# Interface mutations in a minibinder against a ParB/Sulfiredoxin domain-containing protein

The target is a ParB/Sulfiredoxin domain-containing protein from Actinomycetes, possibly represented here by a single domain.

Target sequence: MTVNWLDKPEDHDYQAATDYLTLVGEVDVVKRTVKALRNATLEYRKAKDILRAAHLDMLPKTNAHVARDLAKIAKDKSLSPILLVRGDARIGARLEIADGYHRVCASYLTDENTDIPCHLVSWA

Starting 92-residue minibinder: LPLRERYRKTMPVLEQLARDLQGEHPEMAAELRRRIVEIRELYARYLEAAGGADDAEVAELIATGTPAGRRVARANQEVRDAIRQALHQFSP

The target site includes a largely nonpolar stretch (Y20, L23, V24), a cluster around L56, I97 and Y101, the charged pair R94 and E96, and the segment N63 to H65. The binder approaches mainly through its N-terminus and helices 1 and 4.

All structures, and all verdicts on whether a mutation helps or hinders binding, are computed rather than measured. Each variant is compared with the parent sequence, meaning the best design up to that point.

## 1. R84->E and L87->K

The helix 4 mutations R84->E and L87->K are together predicted to be damaging. Charge reversal at 84 trades a salt bridge with target E96 for one with target R94, leaving two acids close together. Lysine at 87 brings a charge against target Y20 and L23. Either mismatch could be responsible.

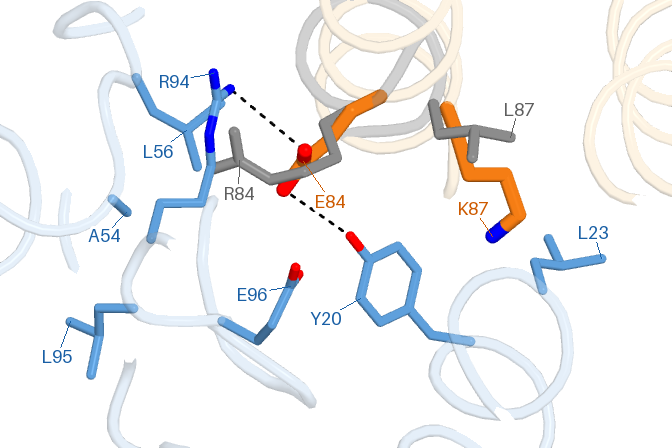
R84->E and L87->K near target Y20, L23, R94 and E96, with old side chains gray, new ones orange and target residues blue. In every panel, a dashed line is a polar contact in that particular model; a bond that most other predictions lack is treated as absent in the text.

## 2. Q89->E

Q89->E, in helix 4, is predicted to boost binding and is carried forward. Despite approaching the acidic target D57, glutamate stays against target L59 and adds a backbone hydrogen bond to target H102. Binder Q85 also gains hydrogen bonds to target Y101 and the D57 backbone, though how much any new bond contributes is uncertain.

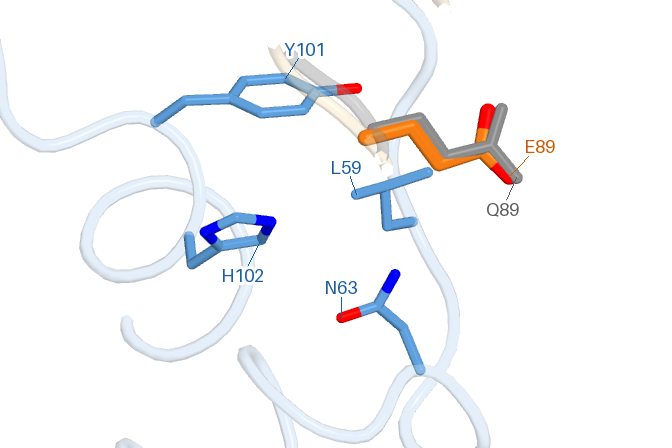
Q89->E with target L59, N63, Y101 and H102.

## 3. L1->I and M28->R

With L1->I and M28->R, the modelled interaction gets weaker. The binder's N-terminal residue still lies along target V24 to E26 but loses its backbone hydrogen bond to V24. In helix 2, arginine gives up methionine's contact with target A64, a small nonpolar residue that may suit it poorly. The two effects cannot be separated.

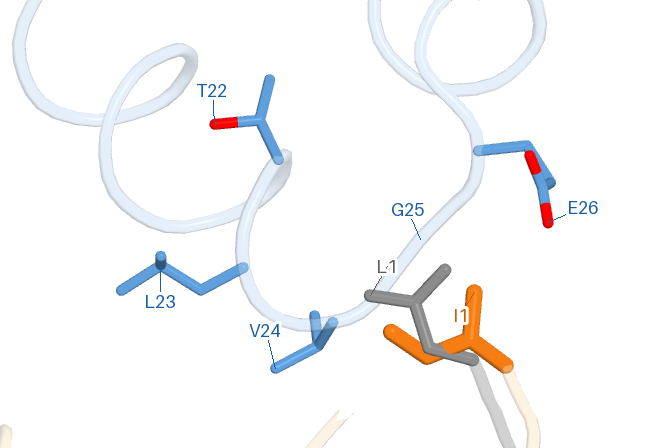
L1->I beside target T22 to E26.

## 4. P92->Q

P92->Q is predicted to be tolerated, without benefit, so proline stays. Glutamine rests against target H65, which proline only grazes, but extra contact at the binder's C-terminus appears to matter little.

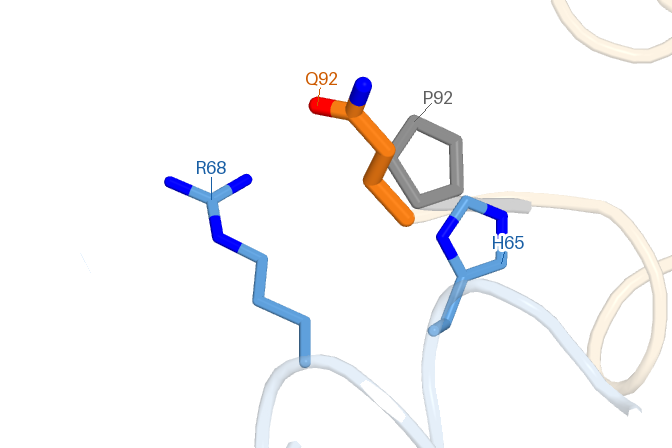
P92->Q with target H65 and R68.

## 5. L1->M and T10->S

The calculation favors L1->M with T10->S, and both enter the parent sequence. Methionine loses the backbone bond to target V24 but shifts its packing from target E26 toward L23. Binder R6 likewise moves its hydrogen bond from the backbone of target V24 to that of L23. Position 10, in helix 1, only brushes target L23 before and after. A better nonpolar fit for flexible methionine is plausible, although neither mutation is tested alone.

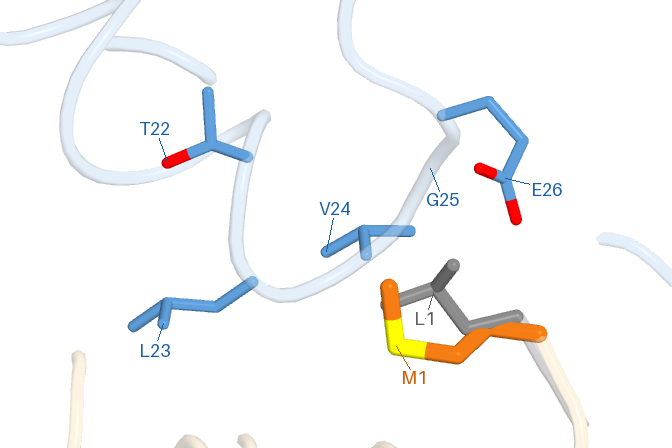
L1->M beside target T22 to E26.

## 6. K9->N and V13->S

The variant carrying K9->N and V13->S scores below the parent sequence. Asparagine lacks lysine's hydrogen bond to the target T22 backbone, and serine loses most of valine's contact with target L23. Binder M1 also loses some packing. Shorter polar side chains on this face of helix 1 probably cover the target less well.

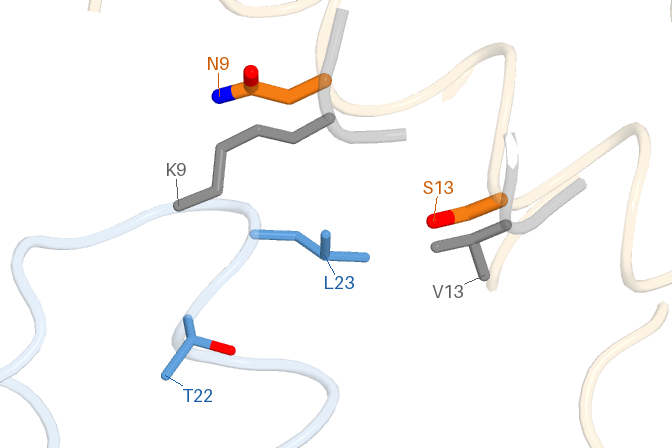
K9->N and V13->S with target T22 and L23.

## 7. E89->Q

The reversion E89->Q leaves predicted binding essentially unchanged, and glutamate is retained. Binder Q85 loses its bonds to target D57 and Y101, but glutamine now keeps the backbone bond to target H102. The Q85 bonds therefore seem dispensable, and glutamate's earlier advantage may depend on the surrounding sequence.

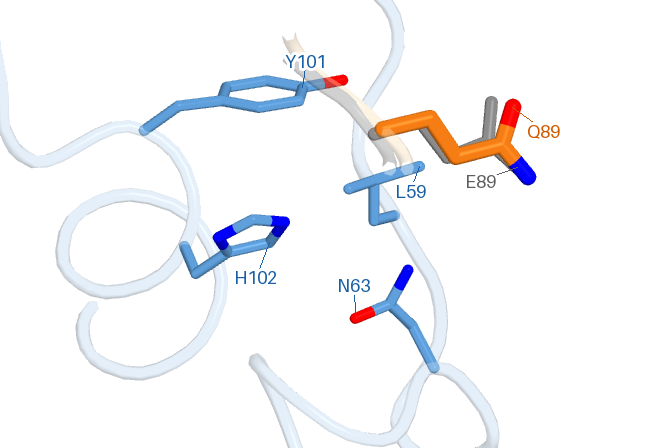
E89->Q with target L59, N63, Y101 and H102.

## 8. R6->Y and S10->K

Combining R6->Y and S10->K is predicted to diminish binding. Arginine's contacts with target L23 and V24 disappear, and tyrosine forms no lasting replacement. Lysine reaches the target L23 backbone, but binder M1 loses its packing along target L23 to G25. That loss may outweigh one new hydrogen bond.

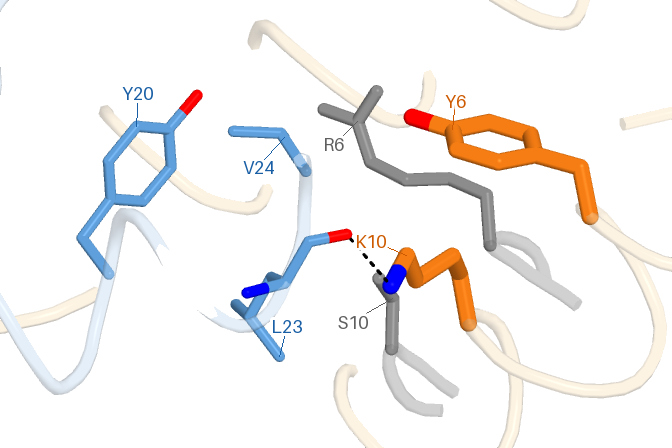
R6->Y and S10->K with target Y20, L23 and V24.

## 9. H88->L and S91->Y

H88->L with S91->Y scores level with the parent sequence and is not adopted. In helix 4, leucine preserves packing against target Y20, L56 and Y101, while losing the I97 contact and the hydrogen bond to Y20. In the binder's tail, tyrosine drops a backbone bond to target H65. Filling the space at 88 may matter more than side-chain hydrogen bonding.

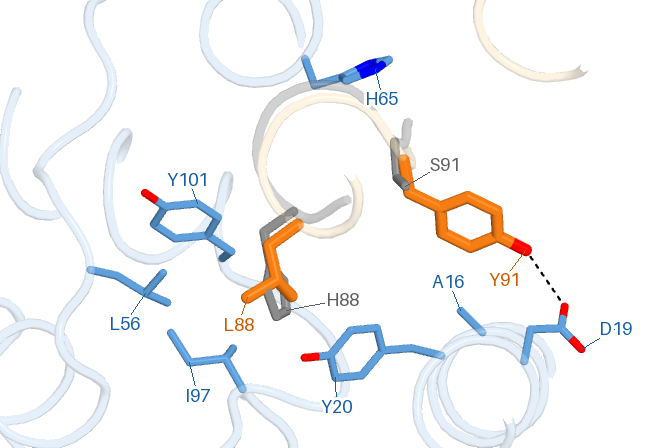
H88->L and S91->Y among target Y20, L56, H65, I97 and Y101.

## 10. R6->D and S91->G

R6->D together with S91->G is disfavored by the calculation. Aspartate loses arginine's packing against target V24 and its bond to the L23 backbone, whereas glycine keeps the backbone bond to target H65. A short acid facing nonpolar residues is the likelier problem, although a more flexible tail or the rearranged contacts of binder R84 could contribute.

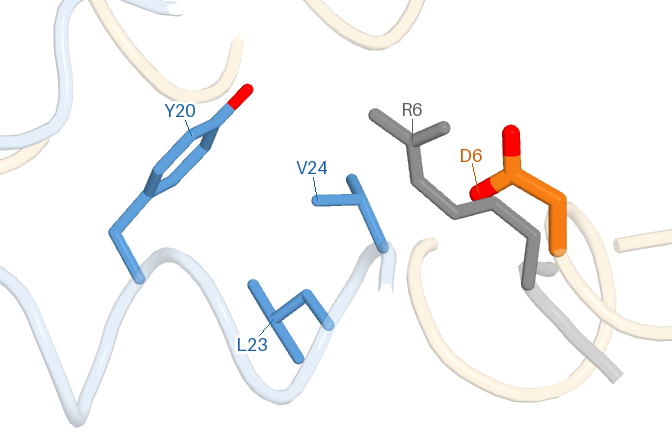
R6->D with target Y20, L23 and V24.

## 11. F90->I

F90->I, at the end of helix 4, is predicted to be severely damaging. Its backbone bond to target H65 survives, but binder S91 switches its bond from target H65 to H102, and binder H25 leaves target A64. Replacing a flat ring with a β-branched side chain may distort this end of the binder, though the contacts do not explain so large an effect.

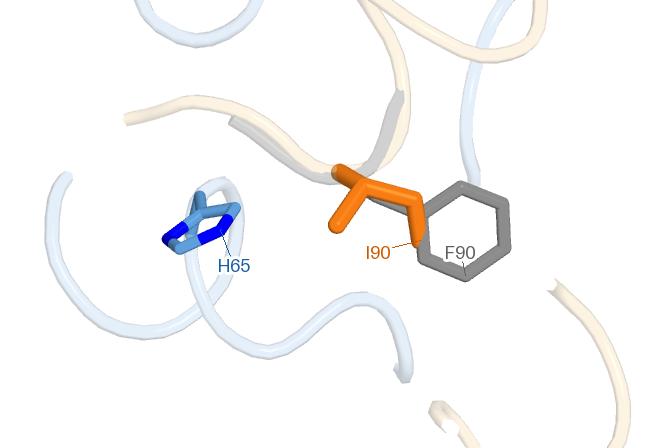
F90->I beside target H65.

## 12. L87->H and F90->H

The pair L87->H and F90->H is predicted to be tolerated but brings no gain, so the parent sequence stands. Packing at 87 shifts from target L23 to Y20, and position 90 keeps its backbone bond to target H65. Binder S91 again loses its bond to H65, so that loss alone is unlikely to explain variant 11. Histidine may preserve a useful ring shape at 90.

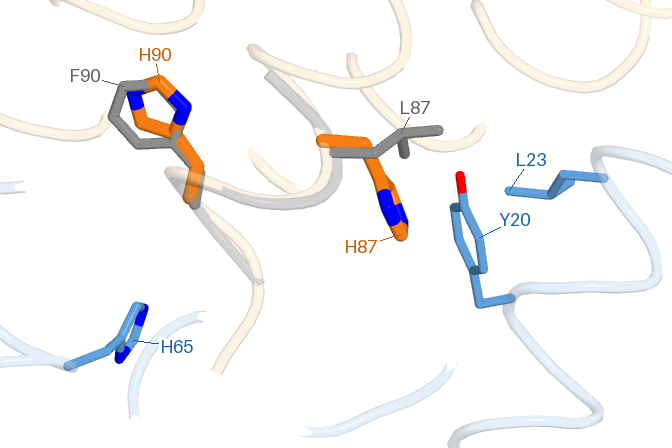
L87->H and F90->H with target Y20, L23 and H65.

## 13. M1->D

M1->D makes the modelled interaction weaker. Methionine lies against target L23, V24 and G25, while aspartate only skims V24. This single mutation supports a preference for a nonpolar side chain at the binder's N-terminus.

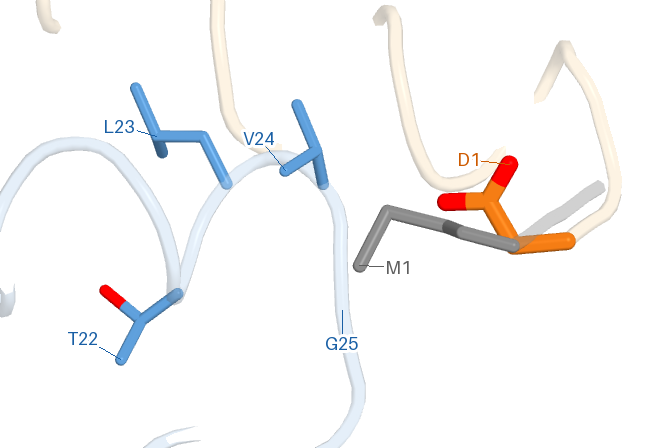
M1->D beside target T22 to G25.

## 14. Y43->F

Y43->F is neutral in the calculation and is not kept. Neither ring at this helix 2 position makes sustained contact with the target, consistent with the hydroxyl having no interface role.

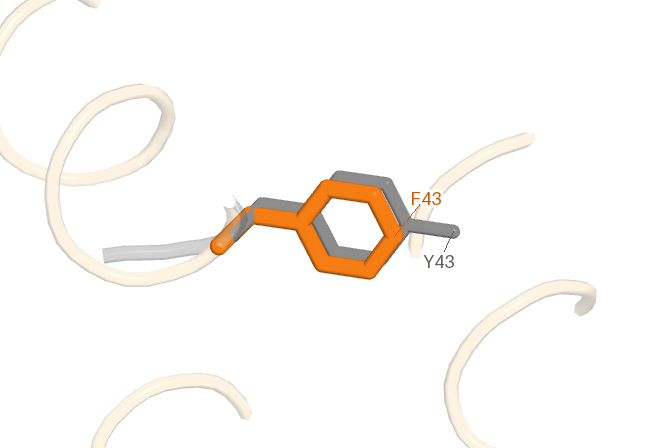
Y43->F, with no target residue near enough to be drawn.

## 15. R6->M

R6->M is predicted to be advantageous and joins the parent sequence. Methionine stays against target V24 and forgoes the hydrogen bond to the target L23 backbone. No new contact accounts for the gain, but an uncharged side chain may be easier to bury against this nonpolar surface.

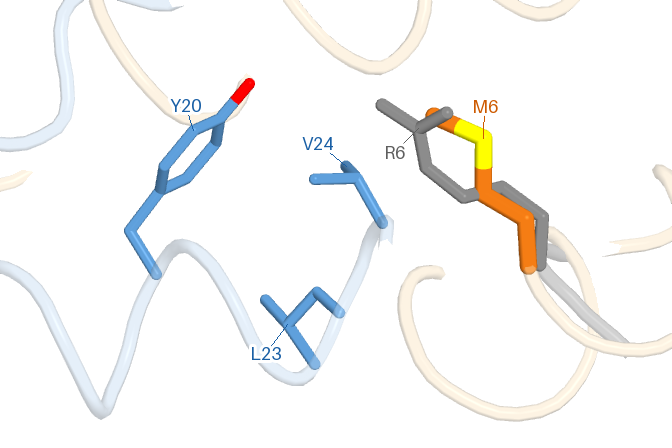
R6->M with target Y20, L23 and V24.

## 16. S10->H

S10->H scores below the parent sequence. Histidine packs against target L23 and bonds to its backbone, yet binder M1 loses its hold on target L23 to G25. The same loss accompanies lysine in variant 8, suggesting that a large residue at 10 displaces the binder's N-terminus.

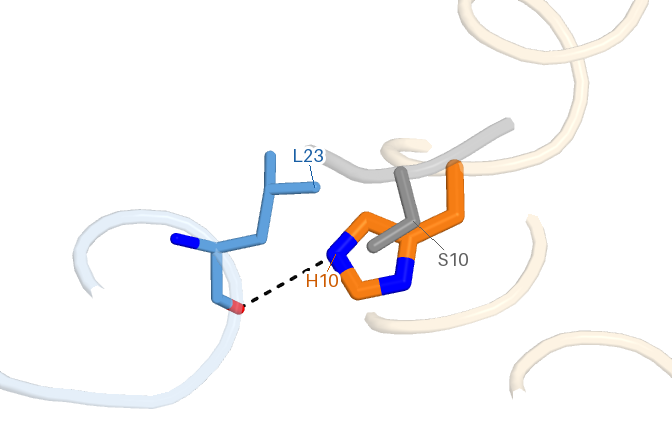
S10->H beside target L23.

## 17. M6->V

With M6->V, predicted binding is about the same, and methionine remains. Valine also contacts target V24, while binder K9 takes up contact with target L23 as binder M1 releases it. Position 6 apparently accepts aliphatic side chains of different lengths.

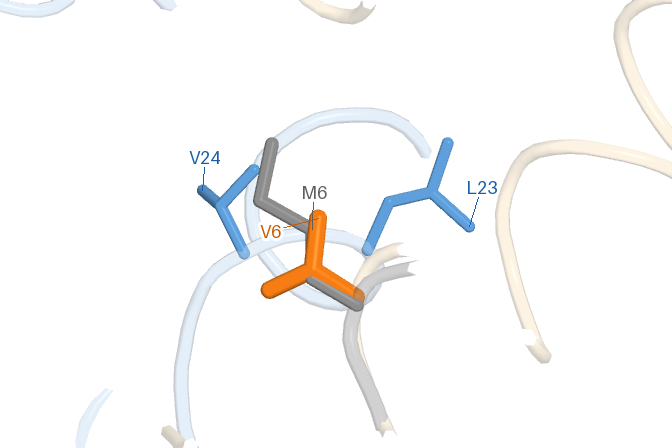
M6->V with target L23 and V24.

## 18. L21->V

L21->V, in helix 1, scores on a par with the parent sequence and is not carried forward. Shortening the side chain removes only a glancing contact with target H65, which suggests a peripheral position.

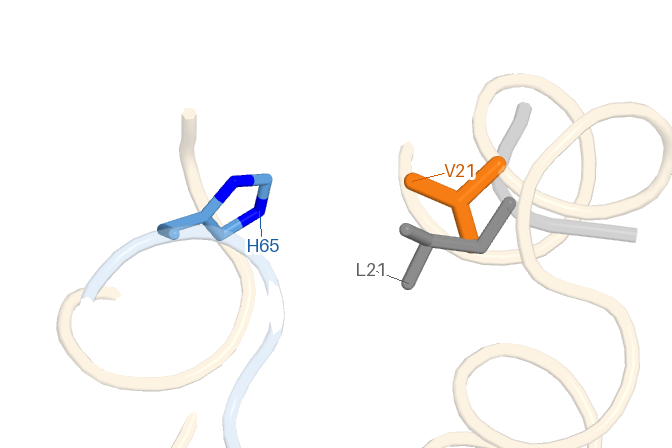
L21->V near target H65.

## 19. H25->Y and H88->I

The calculation disfavors H25->Y combined with H88->I. Tyrosine, in a binder loop, maintains contact with target A64. Isoleucine still meets target L56, I97 and Y101 but loses the Y20 packing and the backbone bond to H102, both of which leucine retains in variant 9. Binder M6 also separates from target V24. β-branching at 88 may fit poorly, though a cost from the tyrosine cannot be excluded.

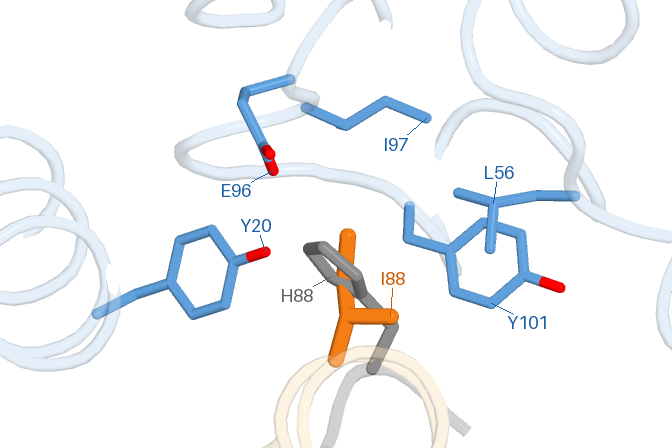
H88->I among target Y20, L56, E96, I97 and Y101.

## What the target wants from a binder

The best design carries L1->M, R6->M, T10->S and Q89->E. It scores far above the starting sequence, and its interface is predicted with confidence.

Final sequence: MPLREMYRKSMPVLEQLARDLQGEHPEMAAELRRRIVEIRELYARYLEAAGGADDAEVAELIATGTPAGRRVARANQEVRDAIRQALHEFSP

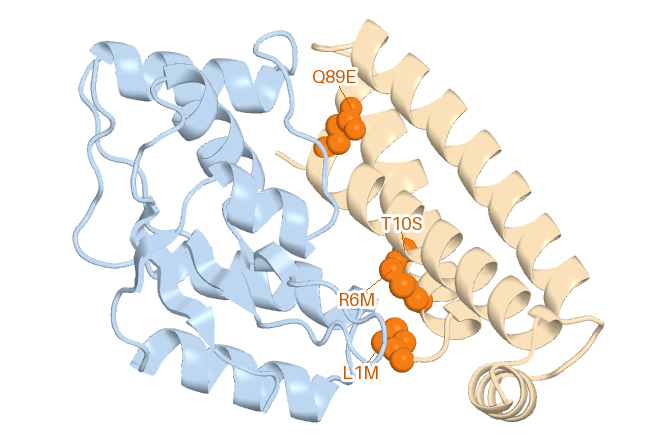
The final complex, with the target pale blue, the binder pale orange and side chains that differ from the start as orange spheres.

Against target L23 and V24, the predictions favor nonpolar binder residues: methionine at 1 and methionine or valine at 6. A small residue at 10 appears to leave room for this packing, and K9 and V13 are best retained as a pair.

Along binder helix 4, they favor keeping R84 by target E96 together with an uncharged residue at 87. Position 88 suits histidine or leucine, which reach target Y20, L56 and Y101. Position 89 takes glutamate, with glutamine comparable in a later background, and position 90 appears to need a ring.

The clearest things to avoid are isoleucine at 90, aspartate at 1 and bulk at 10. Paired mutations also cast doubt on aspartate or tyrosine at 6, arginine at 28 and isoleucine at 88. An added hydrogen bond does not appear to repay the loss of N-terminal nonpolar packing.